# A nanobody against a Streptomyces beta-galactosidase domain

The starting design was a 125-residue nanobody, modelled against a beta-galactosidase C-terminal domain-containing protein from Streptomyces, possibly just one domain of that protein.

Target sequence: MDRIRDEAGVRPVLARPPDGIEAVRRSGTEADHLFLIDHSGAGAEIPAHGVELLTGQSVHGSVSVPAGGVAVVREAR

Starting nanobody sequence: QVQLQESGGGLVQAGGSLRLSCAASGRTSGRILVGWFRKAPGKEREFVAAINLGTDSPYYADSVKGRFAFSRDNAKNTVYLQMNSLKPEDTAVYYCVALRNPSDDPDDYDPEVYWGQGTQVTVSS

Structure prediction before any mutation:
């Protein structure tokens, strides 16, 4: 799954978040979890793949962080 | 597992206030985040507010910021959302959500989501 060519193209690594977005990744044995917090008040679309846990939405390319809010992505591997 | 029970909804005039409660029972250790989403008829469920239980840092959707505020009672495993200056567009069923890591082993970090059953908030104009 996480070593197929197609899957490698859908797992971007967020090395430097946009201004006003705090991003923290917590690693686990089975999955990584990406916590995203918008401090700007404008919201953001952040590269990600997996499932956004608070909404249950599948994330294929980007996840929406609500303005002033939080998103948590269980990242696909 | 964790059970979440919301309360405090009801009918209120525009400009009024309500306080929602989300009480957690069962295995309440390991909770990371508690929040609120709301669902109005004909609309997608939307984020309202959340609090990081480790840092006490609250986060609010821009549409409610300044009007809604968190507090908590750790002895009761309860989080409160004070809703002031309510508007008709705040009318929705409000759902409590929690993220909890179910394992005591820190290497098994794989949090799960738990939802309450919802409490109706109706704001009349």
């Amino acid at each position: 799954m996480d070593r197929i060519r197609d899957e490698a193209g859908v797992r971007p690594v967020l090395a430097r978040p946009p201004d006003g977005i705090e991003a923290v990744r917590r690693s686990g044995t089975e999955a990584d979890h990406l916590f995203l917090i918008d401090h700007s008040g404008a919201g953001a679309e952040i590269p990600a793949h997996g499932v956004e846990l608070l909404t249950g939405q599948s994330v294929h390319g980007s996840v929406s962080v609500p303005a002033g809010g939080v998103a948590v992505v269980r990242e696909a591997r | 597992q964790v059970q979440l029970q919301e309360s405090g909804g009801g009918l209120v005039q525009a400009g009024g206030s309500l306080r929602l409660s989300c009480a957690a029972s069962g295995r309440t250790s390991g909770r990371i985040l508690v929040g609120w989403f709301r669902k109005a008829p004909g609309k997608e469920r939307e984020f309202v507010a959340a609090i990081n239980l480790g840092t006490d840092s609250p986060y609010y959707a821009d549409s409610v910021k300044g009007r809604f505020a968190f507090s908590r009672d750790n002895a009761k495993n309860t989080v409160y959302l004070q809703m002031n200056s309510l508007k008709p567009e705040d009318t929705a069923v409000y759902y409590c959500v929690a993220l909890r890591n179910p394992s005591d082993d820190p290497d098994d970090y794989d949090p799960e989501v738990y939802w309450g059953q919802g409490t109706q908030v109706t704001v009349s104009s």

Residues are numbered sequentially along each chain, not by an antibody scheme. The nanobody used both its framework and its loops. Framework residues F37, R45 and W115 met the target's loop at L54 and T55, while F47, Y60 and D62 lay along the target's P66 to V70. In CDR2, Y59 rested on the target's I37. CDR3 reached from the target's L53 and L54 across to its strand residues R26, H33, F35, V72 and R74.

All structures here were computed, and each replacement's effect was inferred from prediction rather than measured. Every round began from the running best, initially the starting design.

## CDR3 and the target's strands

Round 1 replaced L with A at position 99, where the CDR3 leucine had nestled against the target's L53, L54 and V72. The predicted interaction suffered greatly, and the variant could not be placed reliably. Alanine was probably too short to fill this hydrophobic patch.

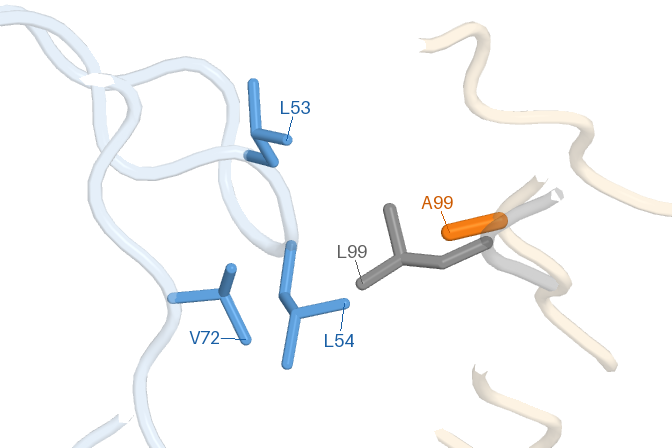
L to A at position 99, overlaid on the earlier pose near target L53, L54 and V72, with the old side chain gray, the new one orange and target residues blue. Here and below, any dashes link polar atoms that lie close in one sampled model; the discussion ignores those that don't recur across predictions.

Round 2 changed S to N at position 103, a CDR3 residue with no regular target contact. With asparagine in place, predicted binding fell and the placement became uncertain. The contacts did not explain why.

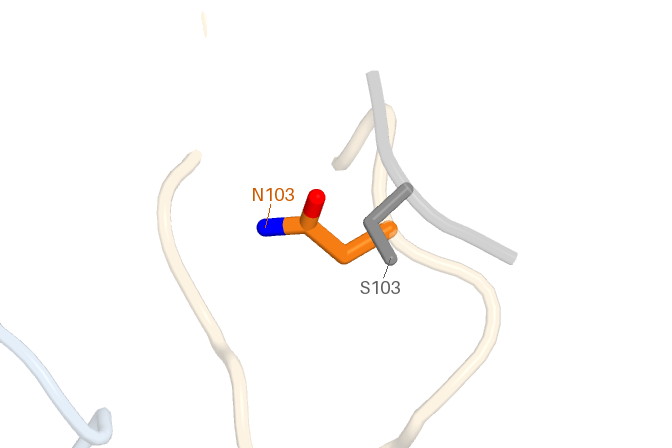
S to N at position 103, with no target residue close enough to draw.

Round 3 combined I to P at position 32, in CDR1, with L to A at position 99. I32 had made no lasting contact, whereas L99 had touched the target's L53, L54 and V72. Given both, the model expected greatly diminished binding and offered no dependable arrangement. The alanine had been as damaging alone, so proline's effect remained unknown.

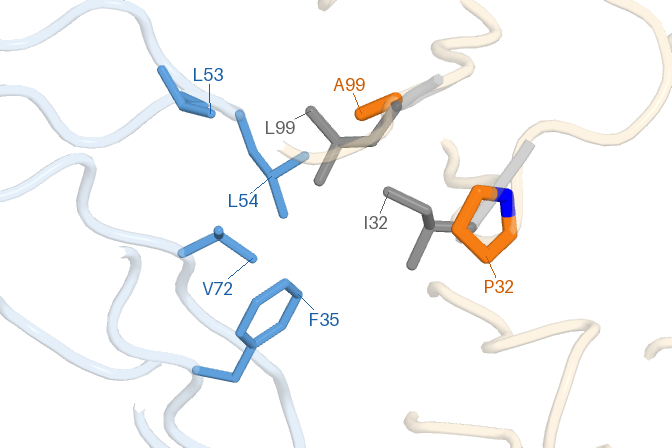
I to P at position 32 and L to A at position 99, overlaid on the earlier pose near target F35, L53, L54 and V72.

Round 4 replaced Y with E at position 109. This CDR3 tyrosine had lain against the target's R26, H33 and F35. The modelled interaction suffered badly, leaving no trustworthy complex. Glutamate could in principle pair with arginine, but it probably made a poor substitute for a ring among these flat side chains.

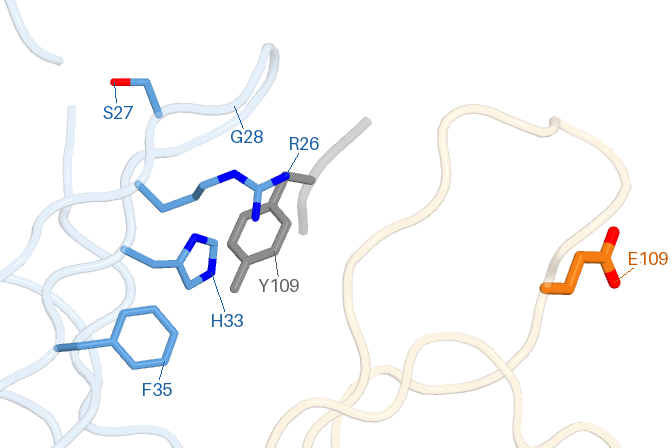
Y to E at position 109, overlaid on the earlier pose near target R26, H33 and F35.

Round 5 changed the same tyrosine, beside the target's R26, H33 and F35, from Y to L at position 109. With leucine there, predicted binding fell steeply, again without a reliable placement. Hydrophobicity alone was apparently no substitute for an aromatic face.

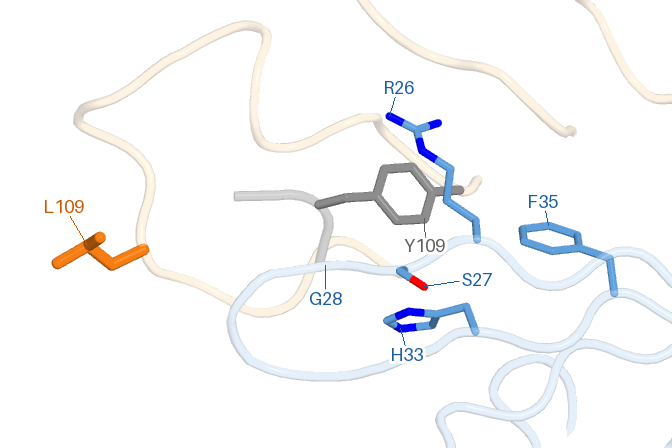
Y to L at position 109, overlaid on the earlier pose near target R26, H33 and F35.

Round 6 replaced D with R at position 108, where the CDR3 aspartate had only grazed the target's T29. The model expected much diminished binding and could not settle on an arrangement. So light a contact hardly explained this, although a long, positive side chain may have disturbed the loop.

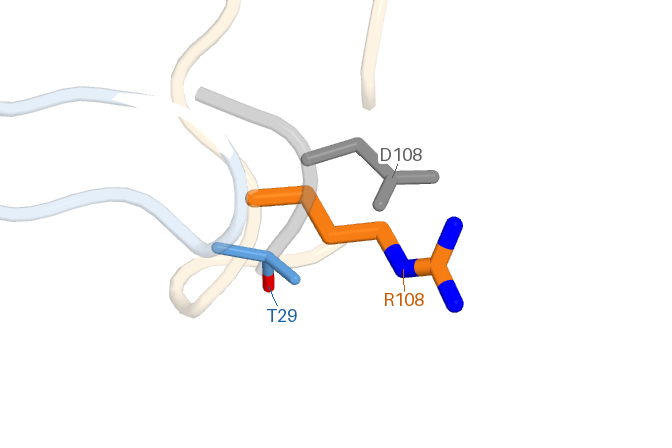
D to R at position 108, overlaid on the earlier pose near target T29.

Round 7 paired D to N at position 110 with P to L at position 111. D110 had formed a salt bridge with the target's R74, and P111 had rested on its H33. The predicted interaction benefited, and this variant became the running best.

N110 gave up the salt bridge and hydrogen-bonded to the target's E30. L111 lay against the target's H33, F35 and L53, and made hydrogen bonds involving backbone with H33 and R74. Elsewhere, the binder's I32 reached the target's F35 and D108 bonded to the backbone of T29. The binder's R45 and Y60 lost their hydrogen bonds, and its Y109 left the target's H33. Leucine's greater hydrophobic reach was a plausible cause of the gain, but this round could not separate the two replacements.

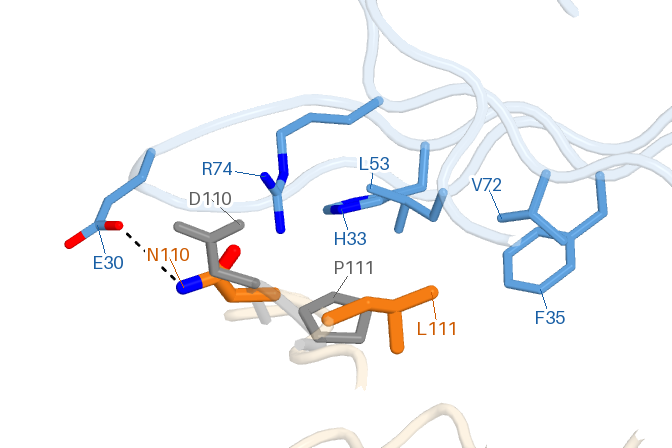
D to N at position 110 and P to L at position 111, near target E30, H33, F35, L53 and R74.

## The surface around target F35 and I37

Round 8 replaced Y with T at position 59, where the CDR2 tyrosine had covered the target's I37 and V70. With threonine in place, predicted binding dropped sharply and no convincing complex emerged. The shorter side chain probably could not span this nonpolar surface.

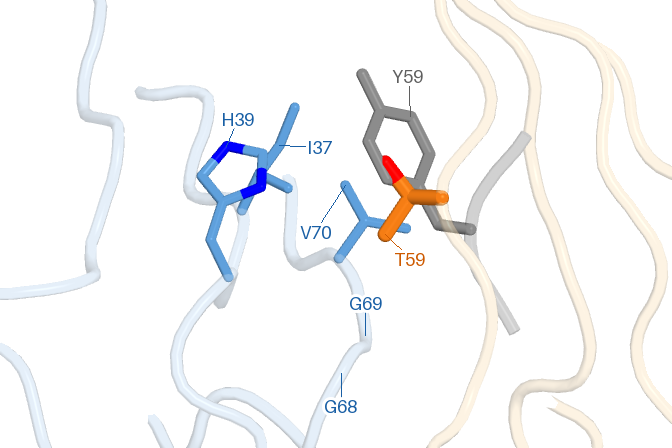
Y to T at position 59, near target I37 and V70.

Round 9 combined Y to Q at position 109 with N to D at position 110. Y109 had touched the target's R26 and F35 and shared a backbone hydrogen bond with S27, while N110 had bonded to its E30. Given this pair, the model expected far weaker binding, with the placement unresolved. Losing the ring could have sufficed, though aspartate may also have been repelled by the target's E30.

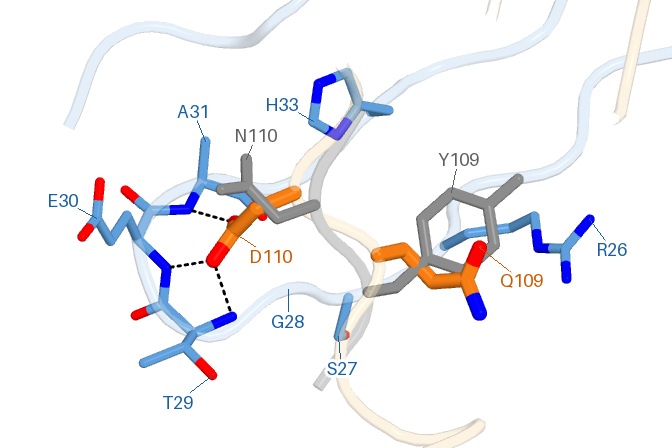
Y to Q at position 109 and N to D at position 110, near target R26, S27, E30 and H33.

Round 10 changed I to F at position 32, whose isoleucine now touched the target's F35. The computed interaction suffered heavily. Phenylalanine still touched F35, so the contacts left the loss unexplained, though its bulk may have suited CDR1 poorly.

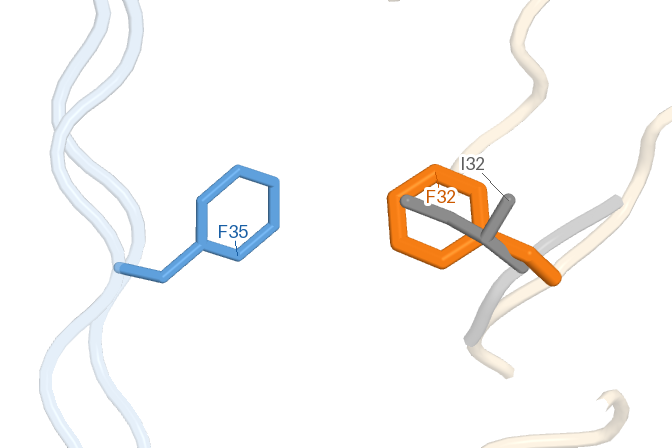
I to F at position 32, near target F35.

Round 11 replaced Y with K at position 109, removing the ring that met the target's R26 and F35 from a residue whose backbone bonded to S27. With lysine in place, predicted binding fell a long way, and the model found no secure placement. Lysine lacked an aromatic face and may also have been repelled by the target's R26.

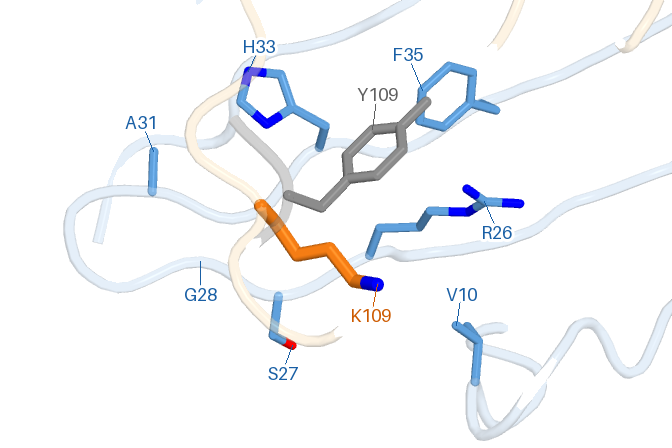
Y to K at position 109, near target R26, S27, H33 and F35.

Round 12 changed N to F at position 52, a CDR2 residue without any consistent target contact. Given phenylalanine, the model expected improved binding, and the variant became the running best. The new ring lay across the target's F35, I37 and V70, probably burying nonpolar surface that asparagine had left unused. In CDR3, Y109 regained the target's H33, and D107 took over from D108 in hydrogen bonding to the target's T29.

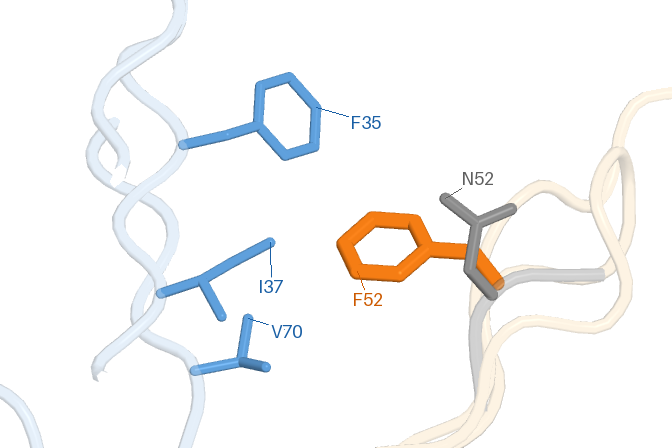
N to F at position 52, near target F35, I37 and V70.

## The patch around target H33 and L53

Round 13 paired Y to A at position 109 with L to I at position 111. Y109 had touched the target's R26, H33 and F35, while L111 had touched H33, F35 and L53 and hydrogen-bonded to H33 and R74. The predicted interaction suffered.

A109 still touched the target's R26 and made backbone-mediated bonds with S27 and H33, but missed F35. I111 kept leucine's packing partners and lost the H33 bond. The decline was milder than with other replacements of Y109, perhaps because alanine was small or because F52 now supported the complex. Neither replacement's share could be isolated.

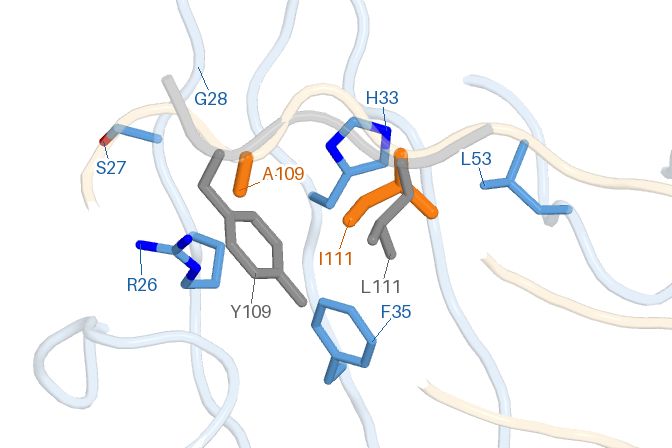
Y to A at position 109 and L to I at position 111, with the old binder overlaid on the new pose near target R26, H33, F35 and L53.

Round 14 combined L to E at position 33 with L to M at position 111. The binder's L33, in CDR1, had brushed the target's L54 and V70, and L111 had held its packing and hydrogen bonds around the target's H33. With both in place, predicted binding fell sharply.

The nanobody shifted, and its E33 formed a salt bridge with the target's R26. M111 kept the packing but not the hydrogen bonds, while the binder's I32, F37 and F47 lost contact with the target's F35, T55 and P66, respectively. A charge beside nonpolar surface may have driven the shift, although methionine could have contributed.

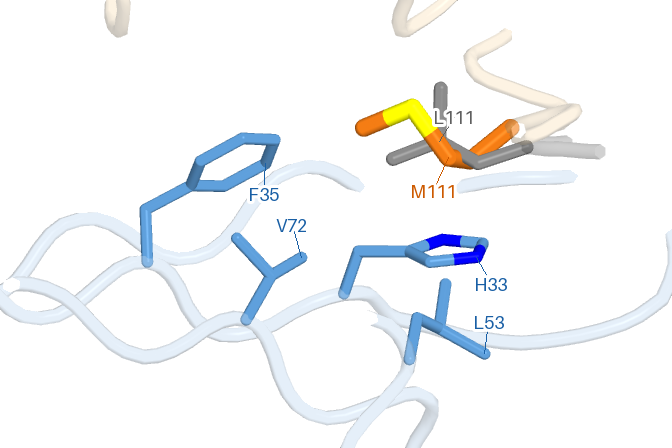
L to M at position 111, near target H33, F35, L53 and V72.

Round 15 replaced L with H at position 111, where leucine had fitted against the target's H33, F35 and L53. The model expected greatly diminished binding and gave no credible arrangement. A rigid, polar ring probably fitted this largely hydrophobic site poorly.

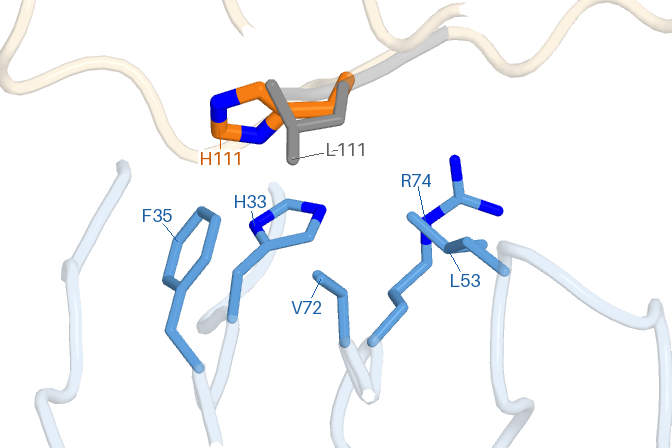
L to H at position 111, overlaid on the earlier pose near target H33, F35, L53 and R74.

## The hydrophobic face under CDR2 and CDR3

Round 16 paired F to N at position 52 with T to S at position 55, both in CDR2. F52 had covered the target's F35, I37 and V70, whereas the binder's T55 had made no regular contact. The modelled interaction suffered severely. Neither new residue engaged the target, and the binder's F47 lost the target's V70. Round 12 pointed to the missing ring as the likely cause, though serine may have added to it.

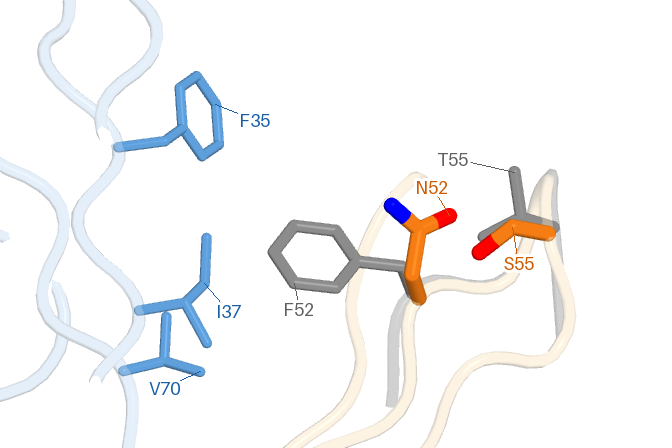
F to N at position 52 and T to S at position 55, near target F35, I37 and V70.

Round 17 changed L to I at position 99, against the target's L53, L54 and V72. With isoleucine in place, predicted binding fell. The residue kept the same partners, but Y109 lost the target's H33, and D108 displaced D107 at the target's T29. Isoleucine preserved the bulk that alanine had lacked, yet its branching nearer the backbone may have nudged CDR3.

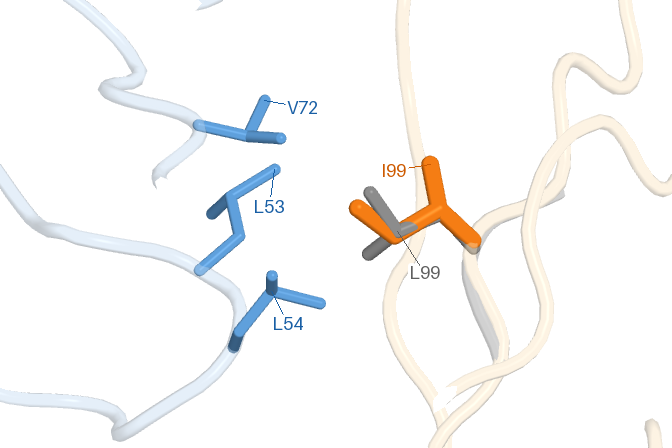
L to I at position 99, near target L53, L54 and V72.

Round 18 changed L to P at position 111, restoring the original residue where leucine had touched the target's H33, F35 and L53. Given proline, the model expected diminished binding. Proline kept its packing against H33 and the bond to R74, but lost F35, L53 and the hydrogen bond to H33. Because N110 stayed, this isolated a contribution from leucine, probably through its longer reach.

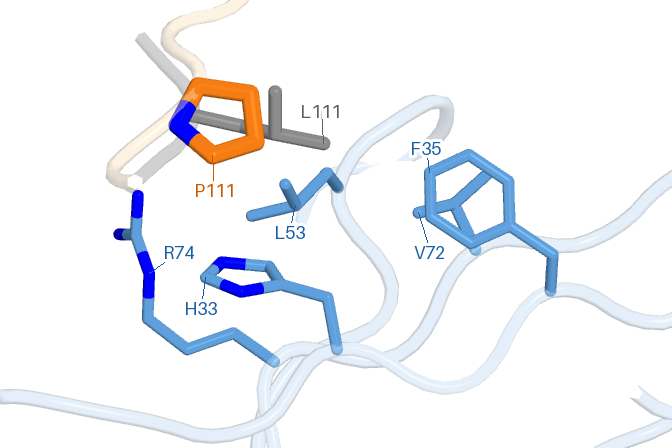
L to P at position 111, near target H33, F35, L53 and R74.

Round 19 replaced Y with F at position 59, where tyrosine had rested on the target's I37 and V70. The predicted interaction suffered greatly. Phenylalanine left both partners and only skimmed the target's G68. Since threonine had also fared badly, the site seemed to need both ring and hydroxyl, although no hydrogen bond to the target explained the hydroxyl's role.

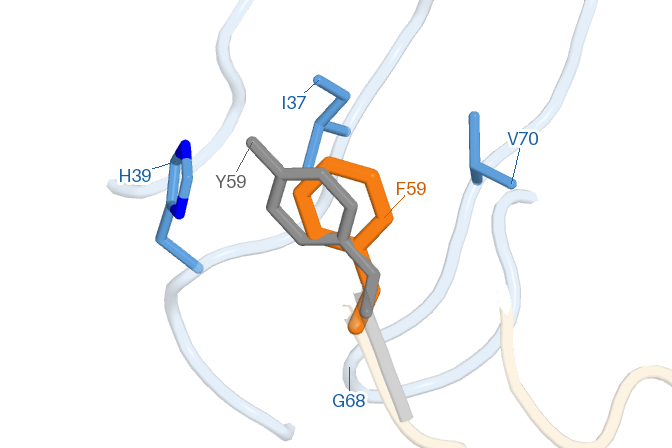
Y to F at position 59, near target I37, G68 and V70.

## What the target asked of a binder

The best design overall came from round 12 and carried N to F at position 52, D to N at position 110 and P to L at position 111. Its interface was modelled with confidence, and its predicted binding was far better than the starting design's.

Final nanobody sequence: QVQLQESGGGLVQAGGSLRLSCAASGRTSGRILVGWFRKAPGKEREFVAAIFLGTDSPYYADSVKGRFAFSRDNAKNTVYLQMNSLKPEDTAVYYCVALRNPSDDPDDYNLEVYWGQGTQVTVSS

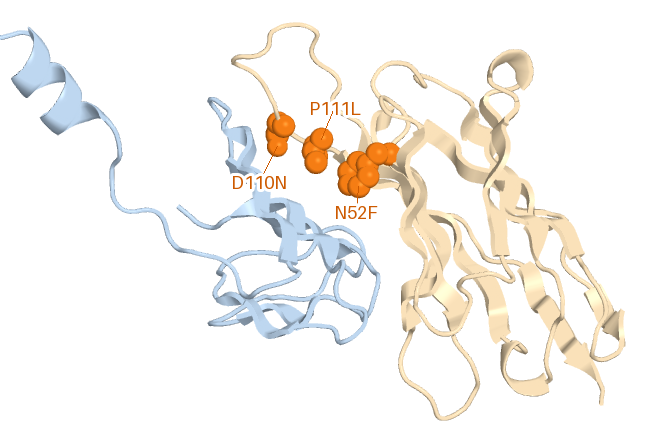
The final complex, with the target pale blue, the binder pale orange and side chains that differ from the start as orange spheres.

The predictions favored close hydrophobic coverage of the target. In CDR2, they favored phenylalanine at 52 over the target's F35, I37 and V70, with tyrosine specifically at 59 beside it. In CDR3, they favored leucine at 99 against the target's L53, L54 and V72, tyrosine at 109 against its R26, H33 and F35, and leucine at 111 against its H33, F35 and L53. Framework F37 and F47 added nonpolar contacts, and D107 bonded to the target's T29, but none of these was varied. N110 was never tested alone.

The predictions disfavored small or polar substitutes at the main packing positions, either charge at 109, arginine at 108, asparagine at 103 and phenylalanine at 32. Even the conservative replacements of L with I at position 99 and Y with F at position 59 lowered predicted binding. The favored design did without the original salt bridge and relied mainly on well-shaped aromatic and leucine side chains.